# Minibinder design review: a DUF309 domain-containing protein

The target is a DUF309 domain-containing protein from Macrococcus armenti.

Target sequence: MKNTLLLFVHYFENKRDYFECHEIMEDSWKCKAHYTKQDFEVVLILFATGLYHLRRNNITGAIRTLRKAQFTLRQIDLSPYHQFIDIHHLDSTLSSLIESEQYRQITFPLKSEMRALFNEQYGTHSDEINDEIIHKHVRRDRTQIINARLKALNDKKPVHKSPDKCHHCNKRQ

Starting binder sequence: MERVDLSGMTASELYDELWSAVRELGGSLSDELISAILQATAAYFASDDDNDPEAIESLKRVIRAIESQ

Structure prediction before any mutation:
């Protein structure tokens, strides 16, 4: 989770690429053995999605999305995340965006230790190195995930969900 | 890209199909397609009903758009 969170924040702050933010958390979410719409990954998916829509002036879609992110944030047990994320600041940021209905560049509210780790891994010099690593990781994970999902589909019986590894790598029939 | 039979799928199944299609396409997506994908994503997560026709239609529409690439 820590490495995935730092990768998400890199695309969120340095790249401002909210679609990739969504893909990063989507991959993390769907690789969980037991994932639901009440997972913290979904909050981050909706946060990035809402900012994407705000930046493109889809105000109605953005506000609906950000409200769902905030509602979800308030429903889940956040004990595991308080060490890494200033949850109160995240909630107030969501409130501020919802109230203003205007896009602005957001600094993700990492706690001090996590911010230090982020700066160490994704500082100005590391953007170039980490960008290359991120592309390799995403491409490799998708390729291996796709291959693993094709094998699983060939072996699998009709089951509503496979709890295993990389469900979203299924190829179209 | 081959077209998948989407009839009878729930919103959750269609959401999984959407992201499978996005990953299979693998390349650069137009701004219009990205916007459509993220609108369908928002509709999916806003719905509490896996049979919500608005979510289902949004997801089907985007999957068909990806298949037409």
């Amino acid at each position: 989770m820590k490495n995935t969170l730092l990768l998400f924040v890199h695309y969120f702050e340095n790249k401002r690429d909210y679609f990739e933010c969504h893909e990063i958390m989507e991959d993390s979410w769907k690789c969980k053995a037991h994932y639901t719409k009440q997972d913290f990954e979904v909050v981050l998916i909706l946060f990035a999605t809402g900012l994407y829509h705000l930046r493109r002036n889809n105000i109605t879609g953005a506000i609906r999305t950000l409200r769902k992110a905030q509602f979800t944030l308030r429903q889940i047990d956040l004990s595991p995340y308080h060490q890494f994320i200033d949850i109160h600041h995240l909630d107030s940021t969501l409130s501020s965006l919802i109230e203003s209905e205007q896009y602005r560049q957001i600094t993700f509210p990492l706690k001090s230790e996590m911010r230090a780790l982020f700066n160490e891994q994704y500082g100005t010099h590391s953007d170039e190195i980490n960008d290359e690593i991120i592309h390799k990781h995403v491409r490799r994970d998708r390729t291996q995930i796709i291959n693993a999902r094709l094998k699983a589909l060939n072996d699998k019986k009709p089951v509503h969900k496979s709890p295993d590894k990389c469900h979203h790598c299924n190829k179209r029939q | 890209m081959e077209r998948v039979d989407l009839s009878g799928m729930t919103a959750s199944e269609l959401y999984d199909e959407l992201w499978s299609a996005v990953r299979e396409l693998g390349g650069s997506l137009s701004d219009e397609l990205i916007s459509a994908i993220l609108q369908a994503t928002a509709a999916y997560f806003a719905s509490d009903d896996d049979n919500d026709p608005e979510a289902i239609e949004s997801l089907k529409r985007v999957i068909r758009a990806i298949e037409s690439q």

All structures and outcomes here are computed predictions, and none rests on a binding measurement.

## F to I at position 45

The first candidate substitutes I for binder F45, a helix 2 residue that lies against target W29, K37, V42, I45 and L46. The result is a large predicted loss. I45 keeps W29, V42 and L46 but loses the rest, and the binder shifts, giving up hydrogen bonds to target H22 and H53. A shorter, branched side chain probably cannot fill this largely hydrophobic patch as the ring does.

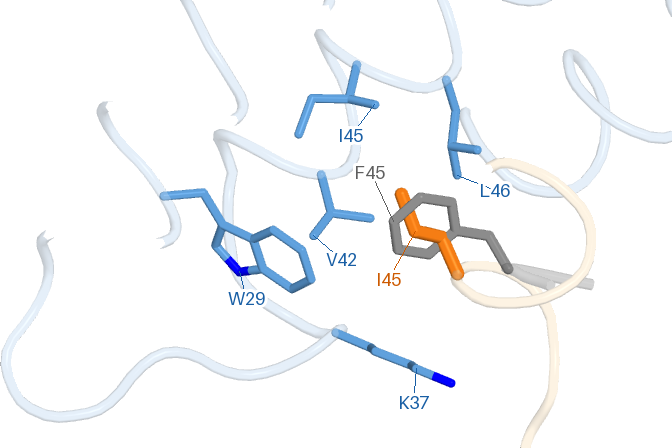
F to I at position 45 beside target W29, K37, V42, I45 and L46, with the old side chain gray, the new one orange and target residues blue. Only one of the repeated predictions is pictured each time, with dashes for its possible hydrogen bonds; the text follows the consensus of the predictions, so the two can differ.

## E to D at position 2, F to M at position 45

Binder E2 sits in a loop without a stable target contact, while F45 occupies the hydrophobic patch. This candidate ranks far lower than the starting design. D2 stays free, and M45 reaches the same target residues as F45 except K37. The likelier cause is M45, whose flexible chain may be a poor replacement for a flat ring, though the substitutions are not separated.

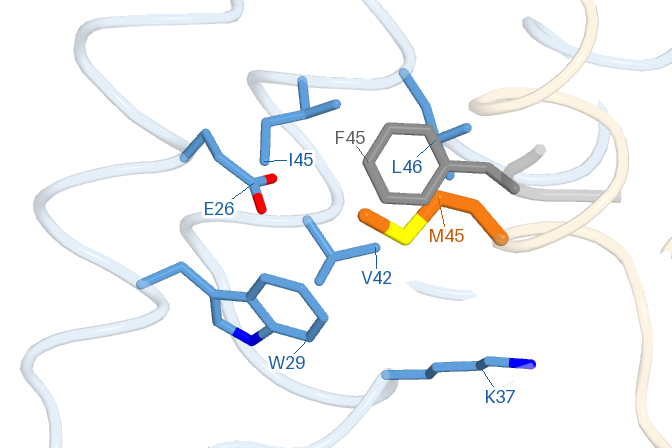
F to M at position 45, with target W29, K37, V42, I45 and L46.

## E to Q at position 2

This substitution removes the negative charge of binder E2, which has no regular partner on the target. It is predicted to be neutral. Q2 finds no partner either, so the charge appears to matter little, and the starting design remains the running best.

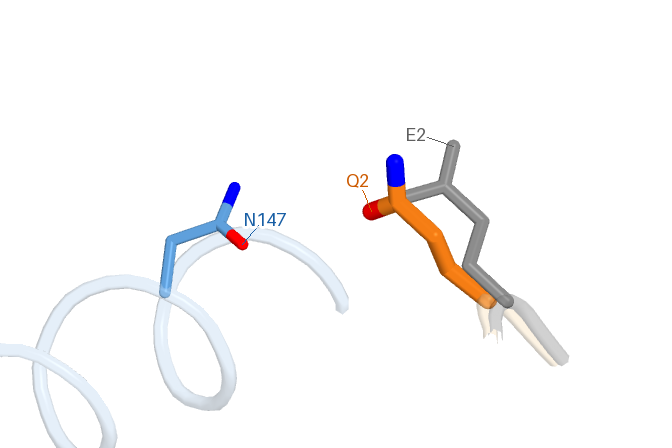
E to Q at position 2 near target N147, with the old binder overlaid on the new pose.

## V to F at position 22, E to R at position 67

Binder V22 in helix 1 only grazes target F19 and E23, and binder E67 in helix 3 makes no lasting contact. Together the substitutions are predicted to be deleterious. The new ring rests against F19 and E23 while R67 stays free, but the binder moves and loses hydrogen bonds to target H22, Y52 and H53. The added bulk may displace it, although an effect of the charge reversal cannot be excluded.

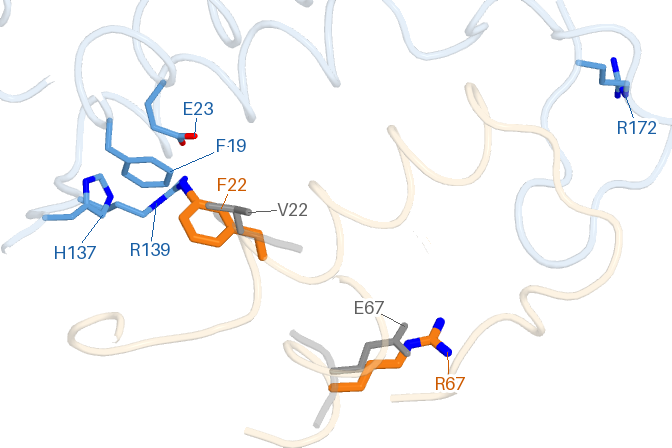
V to F at position 22 and E to R at position 67, with target F19, E23, H137, R139 and R172.

## S to M at position 35, I to L at position 37

In helix 2, binder S35 lies against target Y52 and shares a backbone hydrogen bond with it, while binder I37 contacts target F19. The pair brings a predicted loss and is dropped. L37 still meets F19, but M35 only brushes target Y52, H53 and R56, and binder Y15 loses its contacts with target H22 and W29. Possibly M is too long to let the helix sit close to Y52, though L37 may also contribute.

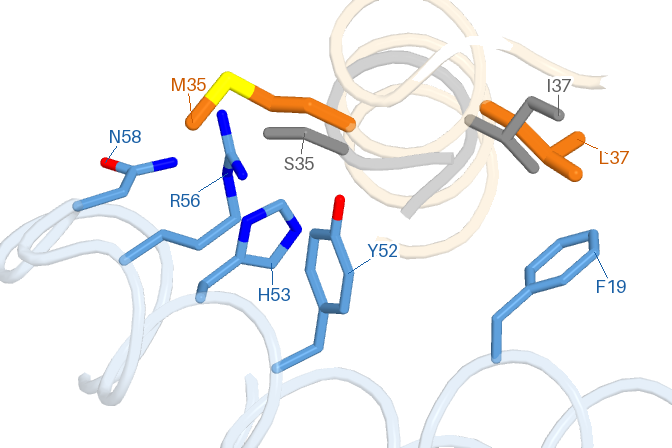
S to M at position 35 and I to L at position 37, with target F19, Y52, H53 and R56.

## A to R at position 46

Binder A46, at the end of helix 2, makes only glancing contact with target K68. With R there, the candidate ranks higher and becomes the running best. R46 lies along target R64 and T65 and hydrogen bonds to T65. The pose adjusts, adding polar contacts with target E26, K37 and H53 while shedding some packing elsewhere. The reach and hydrogen bonding of R46 plausibly outweigh repulsion from the like-charged R64.

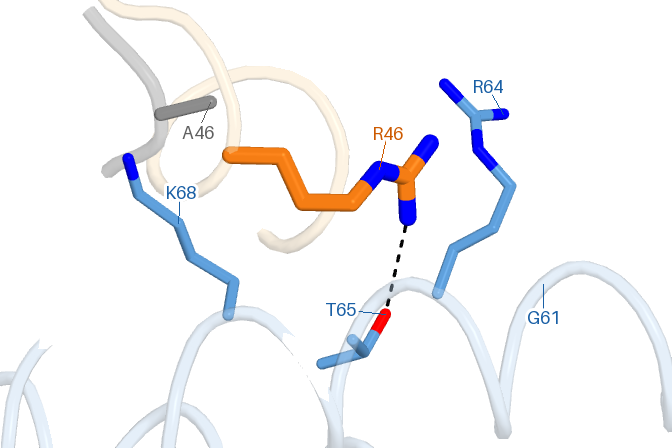
A to R at position 46, with target G61, R64, T65 and K68.

## W to R at position 19, G to D at position 27

In the running best, binder W19 in helix 1 covers target F19, H22 and E23, and binder G27 sits in a loop with no consistent contact. The outcome is a predicted gain, and both substitutions are carried forward. R19 forms salt bridges with target E23, E26 and D27 and lies against E26 and H168, while the binder's new D27 engages nothing. A long polar side chain may suit this acidic surface better than a bulky ring, but neither substitution is tested alone.

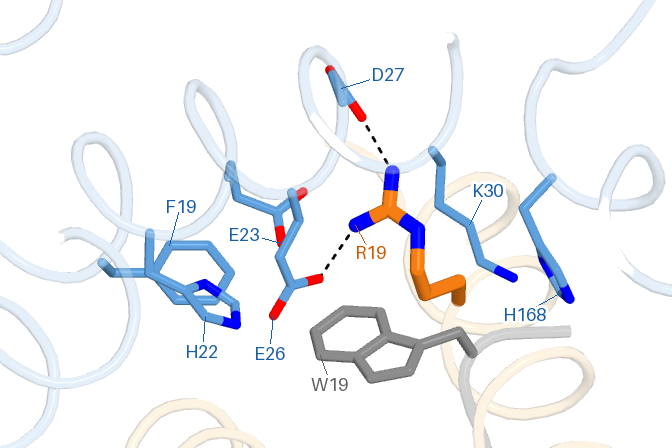
W to R at position 19, with target F19, H22, E23, E26, D27 and H168.

## S to R at position 20

Binder S20 in helix 1 has no persistent target contact. Replacing it with R leaves the ranking about the same, so the substitution is not kept. A shift brings binder T41 against target H22, but R20 finds no partner, suggesting that this position is poorly placed to use the target's acidic residues.

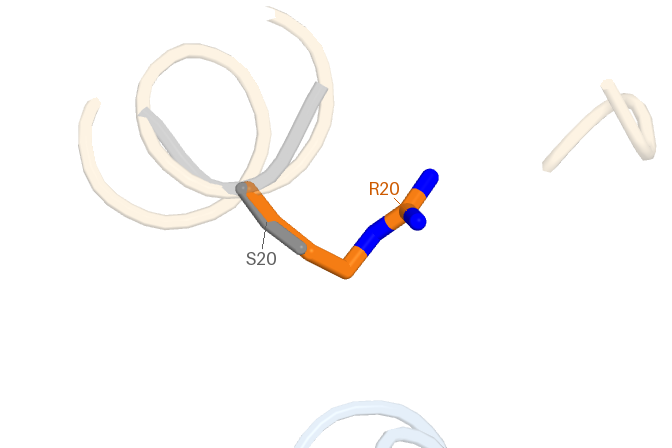
S to R at position 20, with the old binder overlaid on the new pose and no target residue near enough to draw.

## V to T at position 22, S to A at position 35

Binder V22 lightly touches target F19 and E23, and binder S35 sits against target Y52. The combination is predicted to be neutral, and the running best stands. T22 skims F19, while A35 preserves both the packing and the backbone hydrogen bond with Y52. The hydroxyl of S35 therefore looks dispensable, and small size may be what counts.

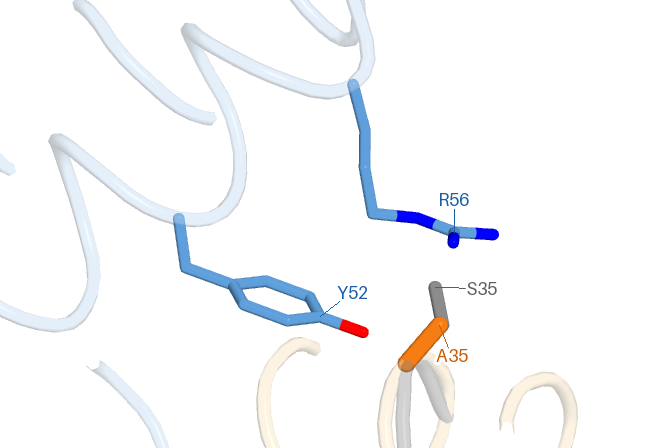
S to A at position 35 beside target Y52 and R56, with the old binder overlaid on the new pose.

## R to E at position 19, L to I at position 29

This candidate reverses the charge of binder R19, which pairs with target E23, E26 and D27, and reshapes binder L29, a loop residue resting on target F19. It ranks about level with the running best and is not adopted. E19 lies against the like-charged target E26 but forms a salt bridge with target K30, and I29 retains the F19 contact. Position 19 apparently need not be positive, perhaps because the target offers a partner for either charge.

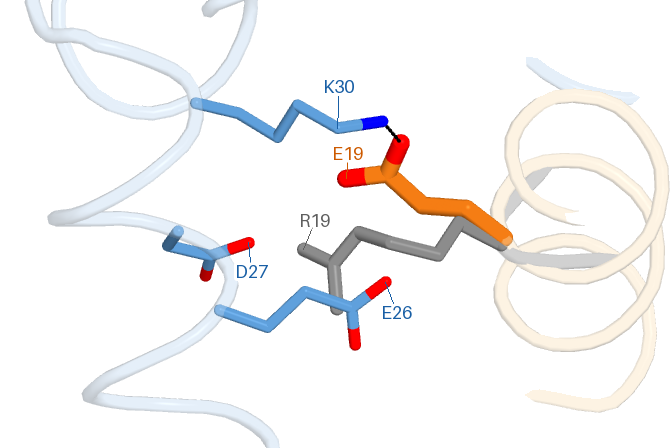
R to E at position 19 beside target E26, D27 and K30, with the old binder overlaid on the new pose.

## Y to V at position 44, R to L at position 46

Binder Y44 in helix 2 leans on target K37 and makes a backbone hydrogen bond to it. Binder R46 contacts target R64, T65 and K68, hydrogen bonding to T65. Substituting both is predicted to be deleterious. V44 keeps the backbone bond without the packing, and L46 keeps R64 and K68 but loses T65. Binder Y15 and R19 also lose interactions with target E26. Either substitution could be responsible, since each removes a direct contact.

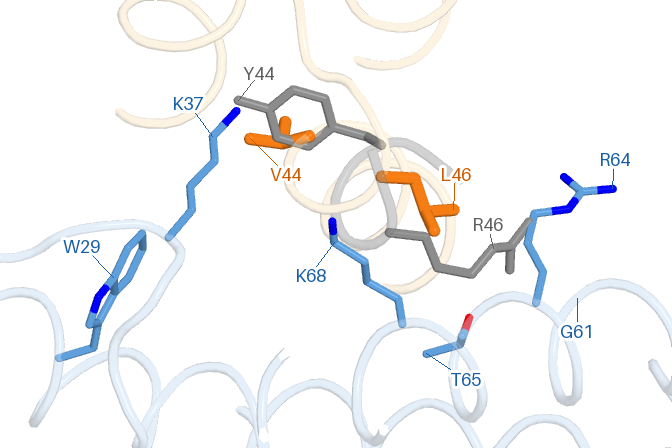
Y to V at position 44 and R to L at position 46, with target K37, R64, T65 and K68.

## R to F at position 19, F to R at position 45

Binder R19 faces the target's acidic residues, and binder F45 now contacts target E26, W29, V42, I45 and L46. Exchanging the two produces a large predicted loss. The binder cannot be placed reliably, so its new contacts are unknown. Burying a charge in the hydrophobic patch is a likely cause, consistent with the earlier sensitivity of position 45, though losing the salt bridges at position 19 may add to it.

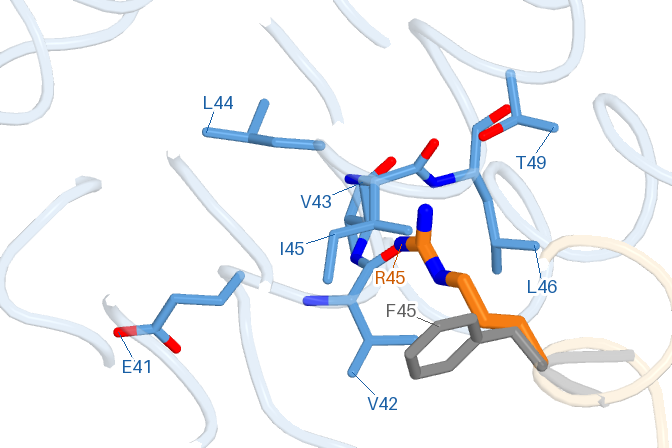
F to R at position 45 near target V42, I45, L46 and T49, with the candidate overlaid on the earlier design's pose.

## Q to K at position 39, S to T at position 47

Binder Q39 in helix 2 meets target H53 through packing and a backbone hydrogen bond. Binder S47, in the following loop, makes backbone and side-chain hydrogen bonds with target K37. Neither a gain nor a loss is predicted, and the running best is unchanged. K39 retains only the packing and T47 only the backbone bond, which suggests that the lost hydrogen bonds contribute little.

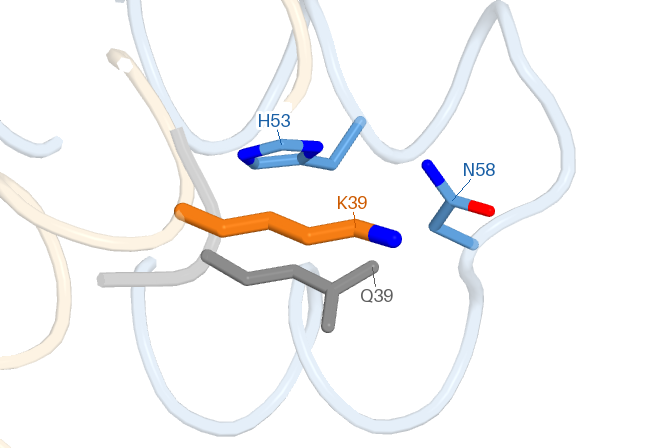
Q to K at position 39, with target H53 and N58.

## L to M at position 38

Binder L38 in helix 2 nestles among target F19, H22 and Y52, with a backbone hydrogen bond to H53. The substitution is predicted to be neutral and is not retained. M38 keeps all these contacts and also reaches target T49. The site seems to accept either hydrophobic side chain, with no evident reward for extra reach.

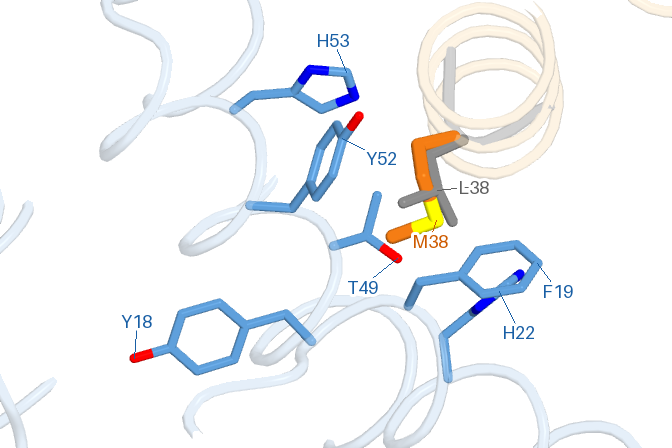
L to M at position 38 among target F19, H22, T49, Y52 and H53, with the old binder overlaid on the new pose.

## T to V at position 41

Binder T41 in helix 2 hydrogen bonds to target H22, and V replaces its hydroxyl with a methyl group. The candidate ranks about the same, so T stays. V41 rests against H22 without the hydrogen bond, implying that shape may matter more here than polarity.

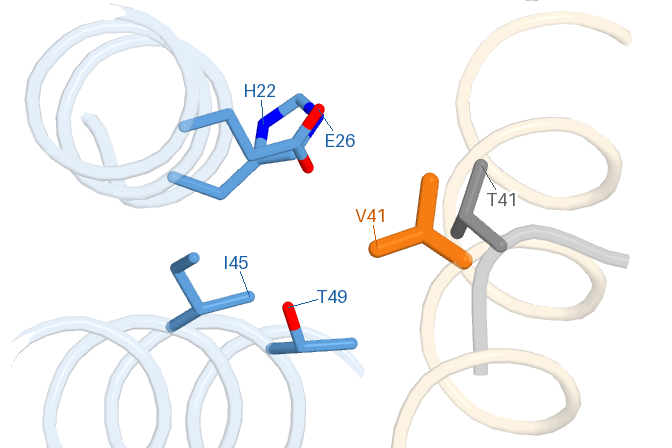
T to V at position 41, with target H22, E26, I45 and T49.

## The overall best design and what the target favors

The overall best design carries A to R at position 46, W to R at position 19 and G to D at position 27. It ranks far higher than the start, and its interface is predicted with confidence.

Final binder sequence: MERVDLSGMTASELYDELRSAVRELGDSLSDELISAILQATAAYFRSDDDNDPEAIESLKRVIRAIESQ

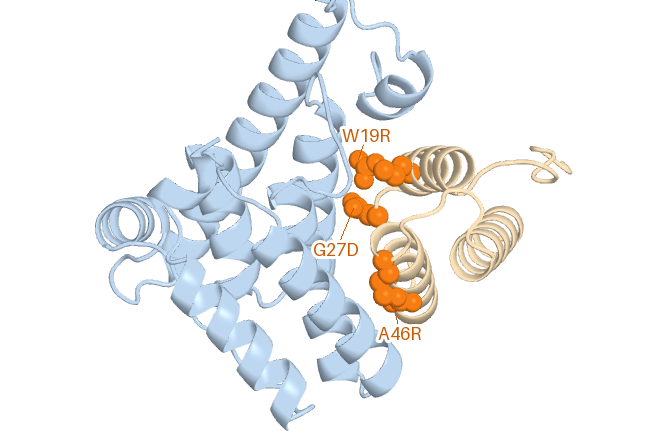
The whole final complex, with the target pale blue, the binder pale orange and side chains that differ from the start as orange spheres.

The predictions most clearly favor F at binder position 45, against target W29, V42, I45 and L46. Beside it they favor R at position 46, which reaches target T65 and is the only substitution to give a predicted gain alone. At position 19 they favor a long charged side chain, with R pairing with target E23, E26 and D27, or E with target K30.

Hydrophobic binder residues L29, I34 and L38 cover the surface around target F19 and Y52, with I tolerated at position 29 and M at 38. Small S or A suits position 35, and T or V suits 41. Binder Y15, D16, D48 and E54 add modelled polar contacts with target E26, K30, K68 and R64 respectively, but their importance is untested.

Above all, the predictions argue against I, M or R at position 45. With less certainty, because these substitutions come in pairs, they also disfavor bulk at positions 22 and 35 and trimming binder Y44 and R46 together. The substitutions at positions 2 and 20, which have no stable target contact, offer no predicted benefit.